# A nanobody against Babesia glutaredoxin-1

The target was glutaredoxin-1 from Babesia, a member of a family of small thiol–disulfide exchange proteins.

Target sequence: METAEISAWINDHLAKSKVVVFSRSTCPYCVKASGILMGEAPSDVTIVDLDDNPNRPAIMEYFRETTGAATVPRVFIGGKFYGDCSKTVSTLQSGELRKALQNAGCHLK

The binder was a 114-residue nanobody.

Starting sequence: QVQLVESGGGLVQAEGSLRLSCLVSGDTSGFLAIGWYRQAPGKQREFVARIFSNDAIDYADSVRGRFTISKDNSKKTLYLQMGSLQPEDTAVYYCRLLGAGDYWGQGTQVTVSS

The site on the target comprised a helical stretch (P28, V31, K32, S34, G35, I36, M38 and G39), strand residue I47, and loop residues S25, T26, C27 and D52. Numbering runs sequentially along each chain, without an antibody scheme. All structures and binding outcomes were computed, and none was measured.

Initially, the binder's F52 lay across target V31, S34, G35 and M38, while its L32, L98, A56 and Q44 rested on target P28, V31, M38 and D52, respectively. Binder N54 hydrogen-bonded to the target's G35 backbone, and binder R96 to target S25. Each mutant was compared with the template, the best design up to that point.

## 1. Position 31 in CDR1

After mutation of F to I at position 31, the predicted affinity for the target was higher. Neither side chain touched the target consistently, so the contacts did not explain the gain. The smaller, branched residue may have acted through the shape of the loop. I31 was carried forward.

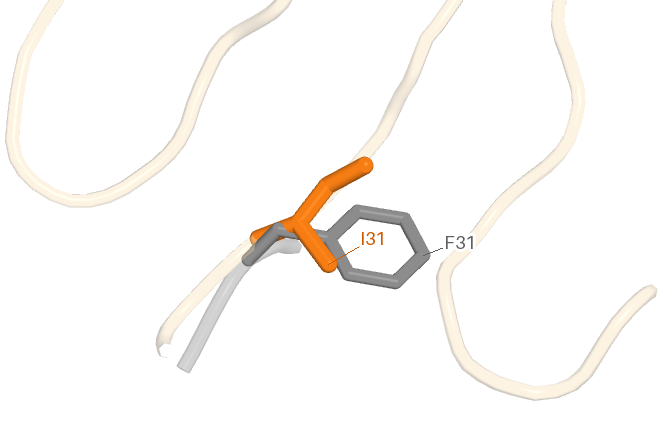
F to I at position 31, with the old side chain gray and the new one orange; target residues, blue in these close-ups, are too distant to appear. In every panel, a dashed line is a polar contact in that particular model; the text follows the consensus of the predictions, so the two can differ.

## 2. Position 54 in CDR2

Changing N to S at position 54 greatly weakened modelled binding. N54 had hydrogen-bonded to the target's G35 backbone, whereas serine, presumably too short, only grazed G35 and G39. Binder Y37 and F52 gained contacts with target S25 and I47, respectively, but binder L32 left target P28 and binder Q44 left target D52. N54 was retained.

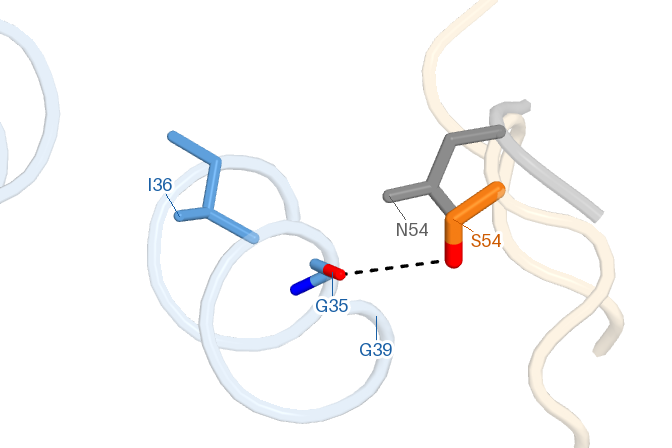
N to S at position 54, beside target G35, I36 and G39.

## 3. Position 58 in CDR2

Once D was changed to K at position 58, the nanobody became a far weaker binder in the prediction. The aspartate had brushed target M38 and I47, and with lysine no reliable binding mode emerged. A long, positively charged side chain may have been ill suited to these nonpolar neighbours. The mutation was discarded.

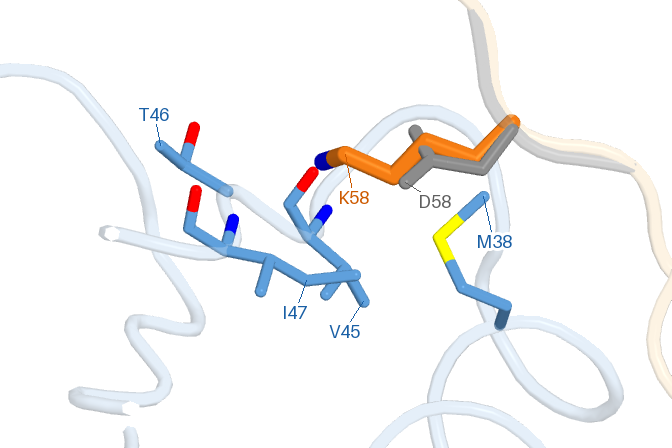
D to K at position 58, with the mutant laid onto the template's pose near target M38, V45, T46 and I47.

## 4. Position 33 in CDR1

For the mutant with A to S at position 33, predicted binding deteriorated. Alanine had lightly touched target V31; serine had no stable partner, and the binder adopted a different pose. A hydroxyl was plausibly unwelcome beside the valine, where it could lose water without gaining a hydrogen bond. The template kept A33.

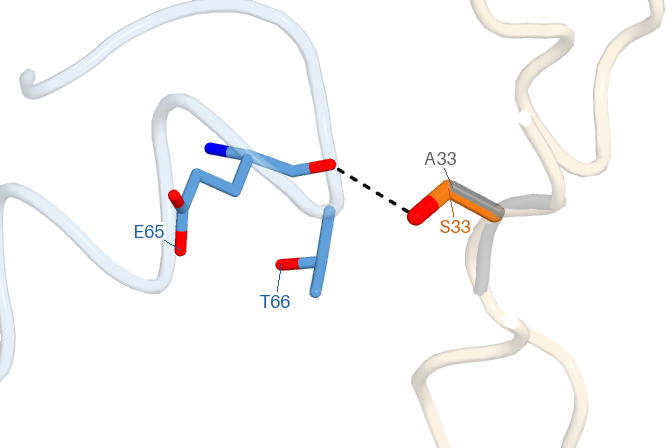
A to S at position 33, with the template laid onto the new pose near target E65 and T66.

## 5. Position 50 in CDR2

With R changed to W at position 50, computed binding was sharply reduced. Arginine had made only glancing contact with target I47, yet the tryptophan mutant could not be placed on the target with confidence. The rigid indole may not have fitted where a flexible chain could, or the charge may have mattered. R50 stayed.

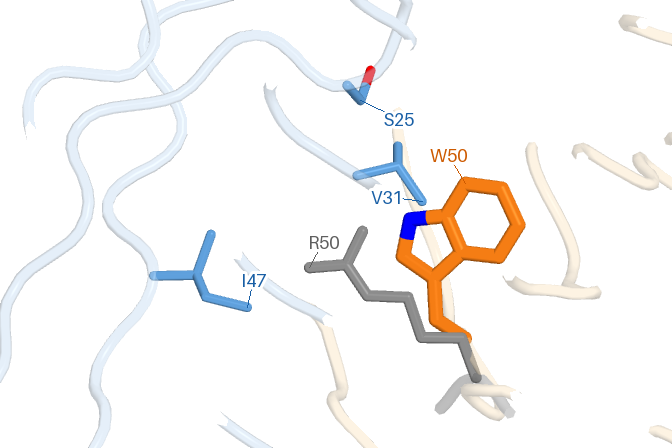
R to W at position 50, near target S25, V31 and I47.

## 6. Position 102 in CDR3

The next mutant carried D to S at position 102, and its predicted binding was much diminished. The aspartate's faint contact with target T26 disappeared, although binder Y37, R96 and L98 gained contacts with target S25, T26 and P28, respectively. These changes hardly accounted for so large a loss; the carboxylate may have helped to organize CDR3. D102 was kept.

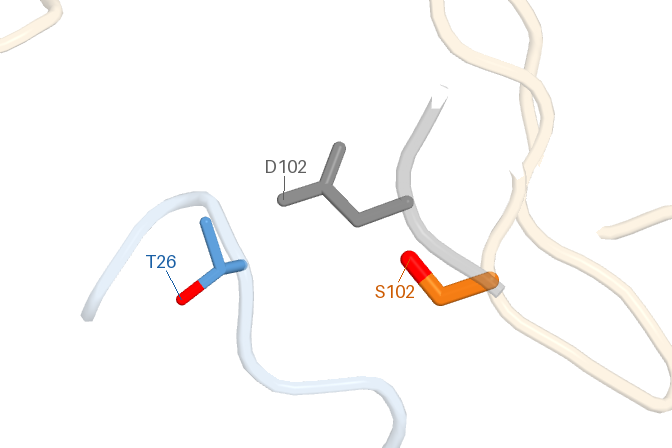
D to S at position 102, near target T26.

## 7. Position 32 in CDR1

After mutation of L to I at position 32, the expected affinity was lower. Leucine had packed against target P28 and V31, whereas isoleucine lay against target V31 and K32 in a shifted pose. Binder Y37 gained contacts with target S25 and T26, but binder Q44 left target D52, binder F52 left target V31, and the N54 hydrogen bond to the target broke. Branching nearer the backbone apparently altered the fit, and L32 remained.

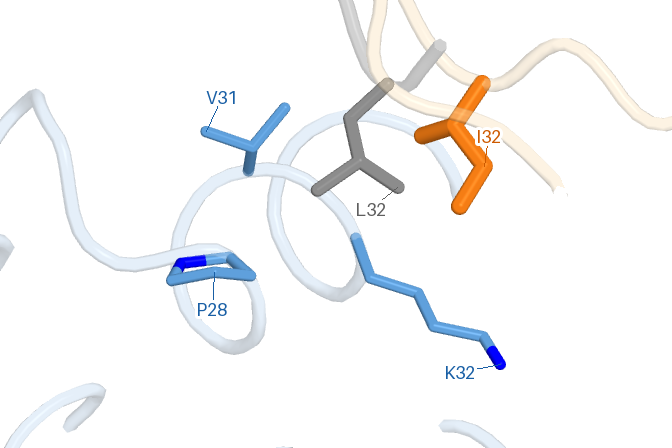
L to I at position 32, beside target P28, V31 and K32.

## 8. Position 58 in CDR2

Changing D to N at position 58 strengthened predicted binding. Like aspartate, asparagine only skimmed target M38 and I47, so no new contact explained the gain. Taken with the lysine mutant, the result suggested that this nonpolar edge preferred a compact, neutral residue to a charged one. N58 joined I31 in the template.

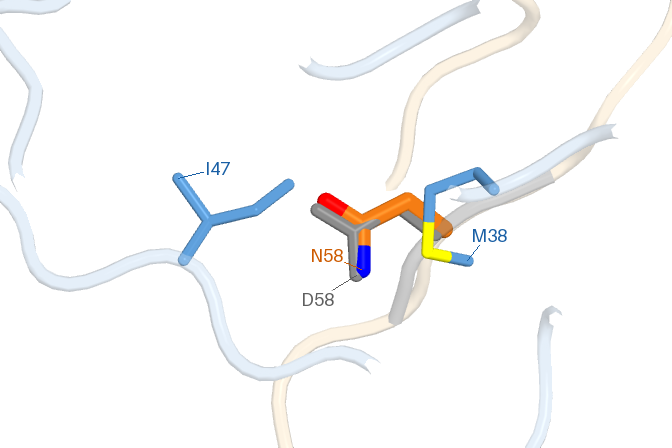
D to N at position 58, beside target M38 and I47.

## 9. Position 96 in CDR3

Once R was changed to S at position 96, the nanobody became a weaker binder in the model. Arginine had both hydrogen-bonded to and packed against target S25; serine, probably for lack of reach, made no lasting contact. Binder L98 also lost target V31. New packing of binder L32, Y37 and N58 on target K32, S25 and I47, respectively, did not compensate, and R96 was retained.

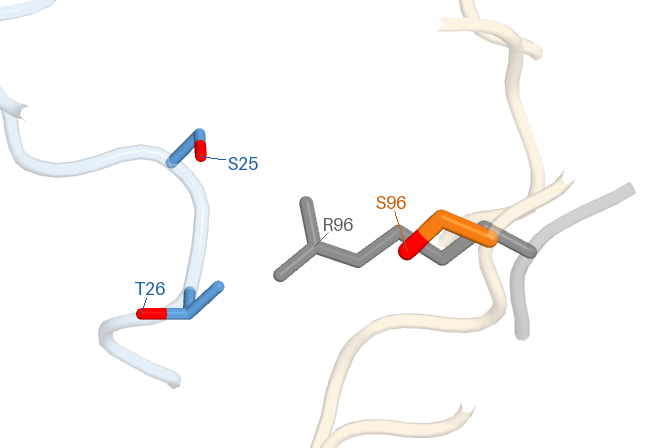
R to S at position 96, near target S25 and T26.

## 10. Position 33 in CDR1

For the mutant with A to F at position 33, modelled binding deteriorated severely. The ring packed on target V31, which alanine had only grazed, but binder Q44, R96 and L98 lost their packing on target D52, S25 and V31, respectively. The added bulk probably crowded out its neighbours. With the serine result, this pointed to a small, nonpolar residue here, and A33 stayed.

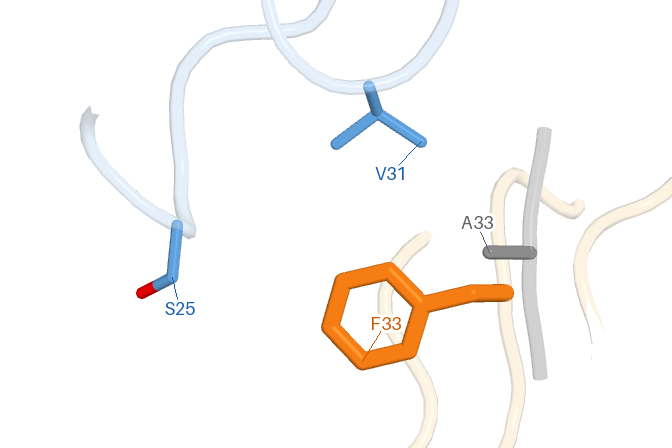
A to F at position 33, beside target S25 and V31.

## 11. Position 54 in CDR2

With N changed to L at position 54, predicted binding was greatly reduced. Leucine resembles asparagine in size, but its side chain cannot form hydrogen bonds. The link to the target's G35 backbone vanished with nothing in its place, and binder R96 lost its hydrogen bond to target S25. The position seemed to need polarity as well as reach, and N54 was kept.

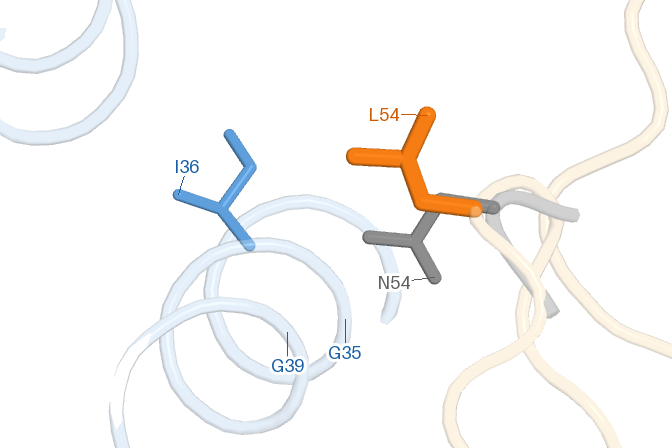
N to L at position 54, near target G35, I36 and G39.

## 12. Position 32 in CDR1

The mutation L to I at position 32 was repeated on the template containing N58, and computed binding was diminished. The side chain again exchanged target P28 for K32 while keeping V31, and the pose shifted. Binder Y37 met target S25 and T26, but binder Q44 lost target D52 and binder R96 lost its hold on target S25. The preference for leucine thus held in both backgrounds, and the template was unchanged.

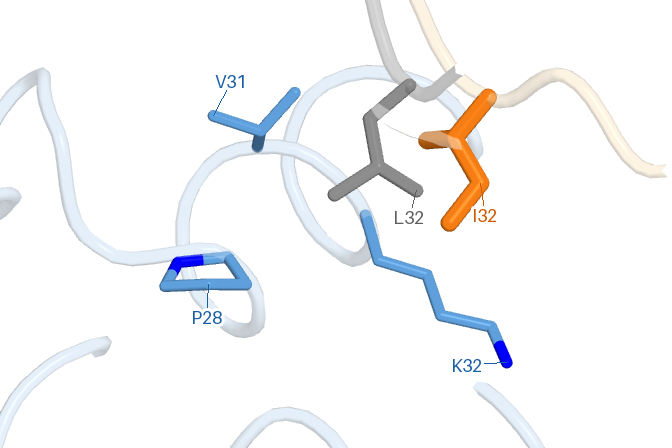
L to I at position 32 in the N58 background, beside target P28, V31 and K32.

## 13. Position 54 in CDR2

After N to S at position 54 was likewise repeated, the predicted affinity was far lower. Faint contacts with target G35, M38, G39 and K109 replaced the backbone hydrogen bond. In the shifted pose, binder Y37 gained target S25, but the binder's L32 and Q44 packing and its R96 hydrogen bond were lost. Binder E46 also approached target D52, a potentially repulsive pairing. N54, which appeared to fix the binder's position, remained.

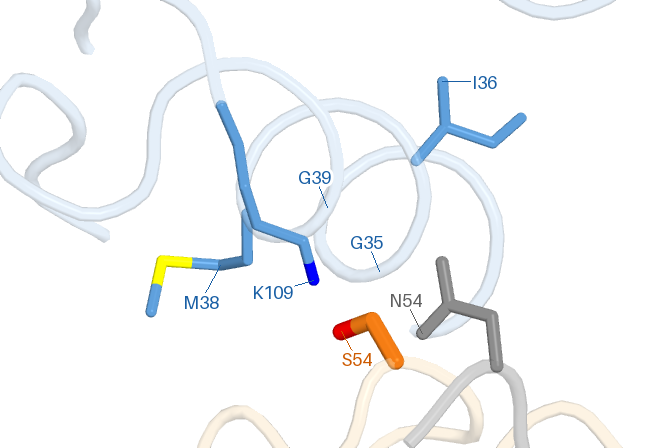
N to S at position 54 in the N58 background, near target G35, I36, M38, G39 and K109.

## 14. Position 53 in CDR2

Changing S to D at position 53 strengthened modelled binding. Serine had lacked a consistent partner, whereas aspartate formed a salt bridge with target K32. The carboxylate complemented the lysine's positive charge, and no contact was lost elsewhere, making this pairing the likely source of the gain. D53 entered the template.

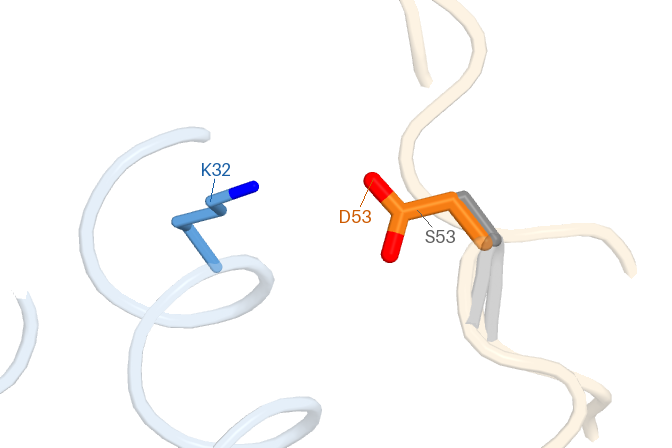
S to D at position 53, beside target K32.

## 15. Position 32 in CDR1

Once L was changed to F at position 32, the nanobody was predicted to become a much weaker binder. In this template leucine packed on target P28; phenylalanine touched both P28 and V31, so the contacts did not explain the loss. As with isoleucine, the shape of the side chain may have mattered more than its hydrophobicity. L32 was retained.

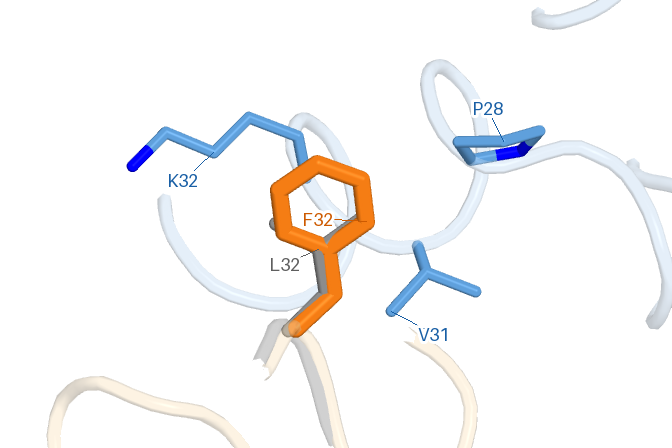
L to F at position 32, beside target P28, V31 and K32.

## 16. Position 53 in CDR2

For the mutant with D to Q at position 53, expected binding deteriorated markedly. The salt bridge to target K32 was lost, and glutamine found no stable contact. Neither neutral polar residue, serine or glutamine, had engaged the lysine, which supported the inference that the negative charge was what counted. D53 stayed.

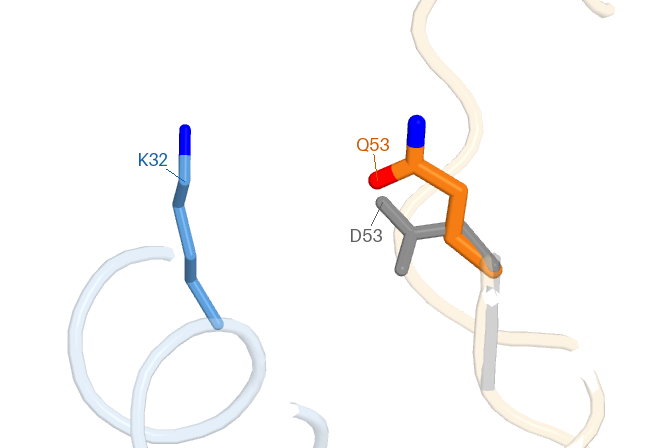
D to Q at position 53, near target K32.

## 17. Position 56 in CDR2

With A changed to Q at position 56, predicted binding was heavily reduced. The alanine methyl had rested on target M38, and the glutamine mutant yielded no dependable pose. This close, nonpolar contact probably left little room for a longer, polar side chain. The template kept A56.

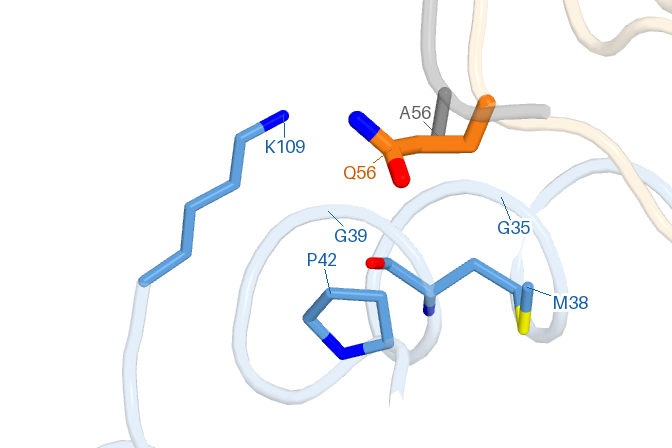
A to Q at position 56, near target G35, M38, G39, P42 and K109.

## 18. Position 96 in CDR3

This mutant carried R to L at position 96, and its computed binding was greatly diminished. Arginine's hydrogen bond and packing with target S25 gave way to a marginal contact with T26. Binder Y37 and R50 formed hydrogen bonds to the S25 backbone without rescuing the design. Since serine had also fared worse, both length and hydrogen bonding seemed important, and R96 remained.

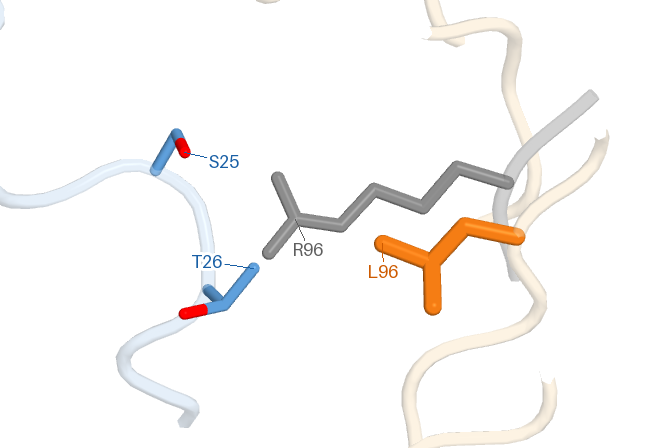
R to L at position 96, near target S25 and T26.

## The final design and what the target favored

The best design was mutant 14, which combined F to I at position 31, S to D at position 53 and D to N at position 58. Its interface was modelled with confidence, and its predicted binding was far better than that of the starting nanobody.

Final sequence: QVQLVESGGGLVQAEGSLRLSCLVSGDTSGILAIGWYRQAPGKQREFVARIFDNDAINYADSVRGRFTISKDNSKKTLYLQMGSLQPEDTAVYYCRLLGAGDYWGQGTQVTVSS

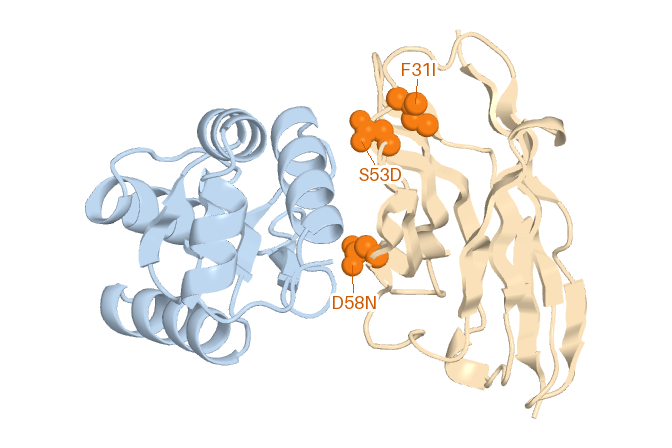
The final complex, with the target pale blue, the binder pale orange and the side chains that differ from the start as orange spheres.

The predictions favored a nonpolar centre held by well-placed polar groups. Binder F52 covered target V31, S34, G35 and M38, with binder L98 on V31 and Q44 on target D52, although none of these was varied. Target P28 was best served by leucine at binder position 32, and target V31 and M38 by small alanines at positions 33 and 56. The preferred polar partners were aspartate at 53 for target K32, asparagine at 54 for the G35 backbone, and arginine at 96 for S25. For less evident reasons, the predictions also favored I31, R50, a neutral N58 and D102 in the binder.

They argued against added bulk or polarity at binder positions 33 and 56, reshaping L32, a charge at 58, and removing the polar anchors at 53, 54 and 96. Extra contacts alone were a poor guide: those between binder Y37 and target S25 arose only in mutants predicted to bind more weakly.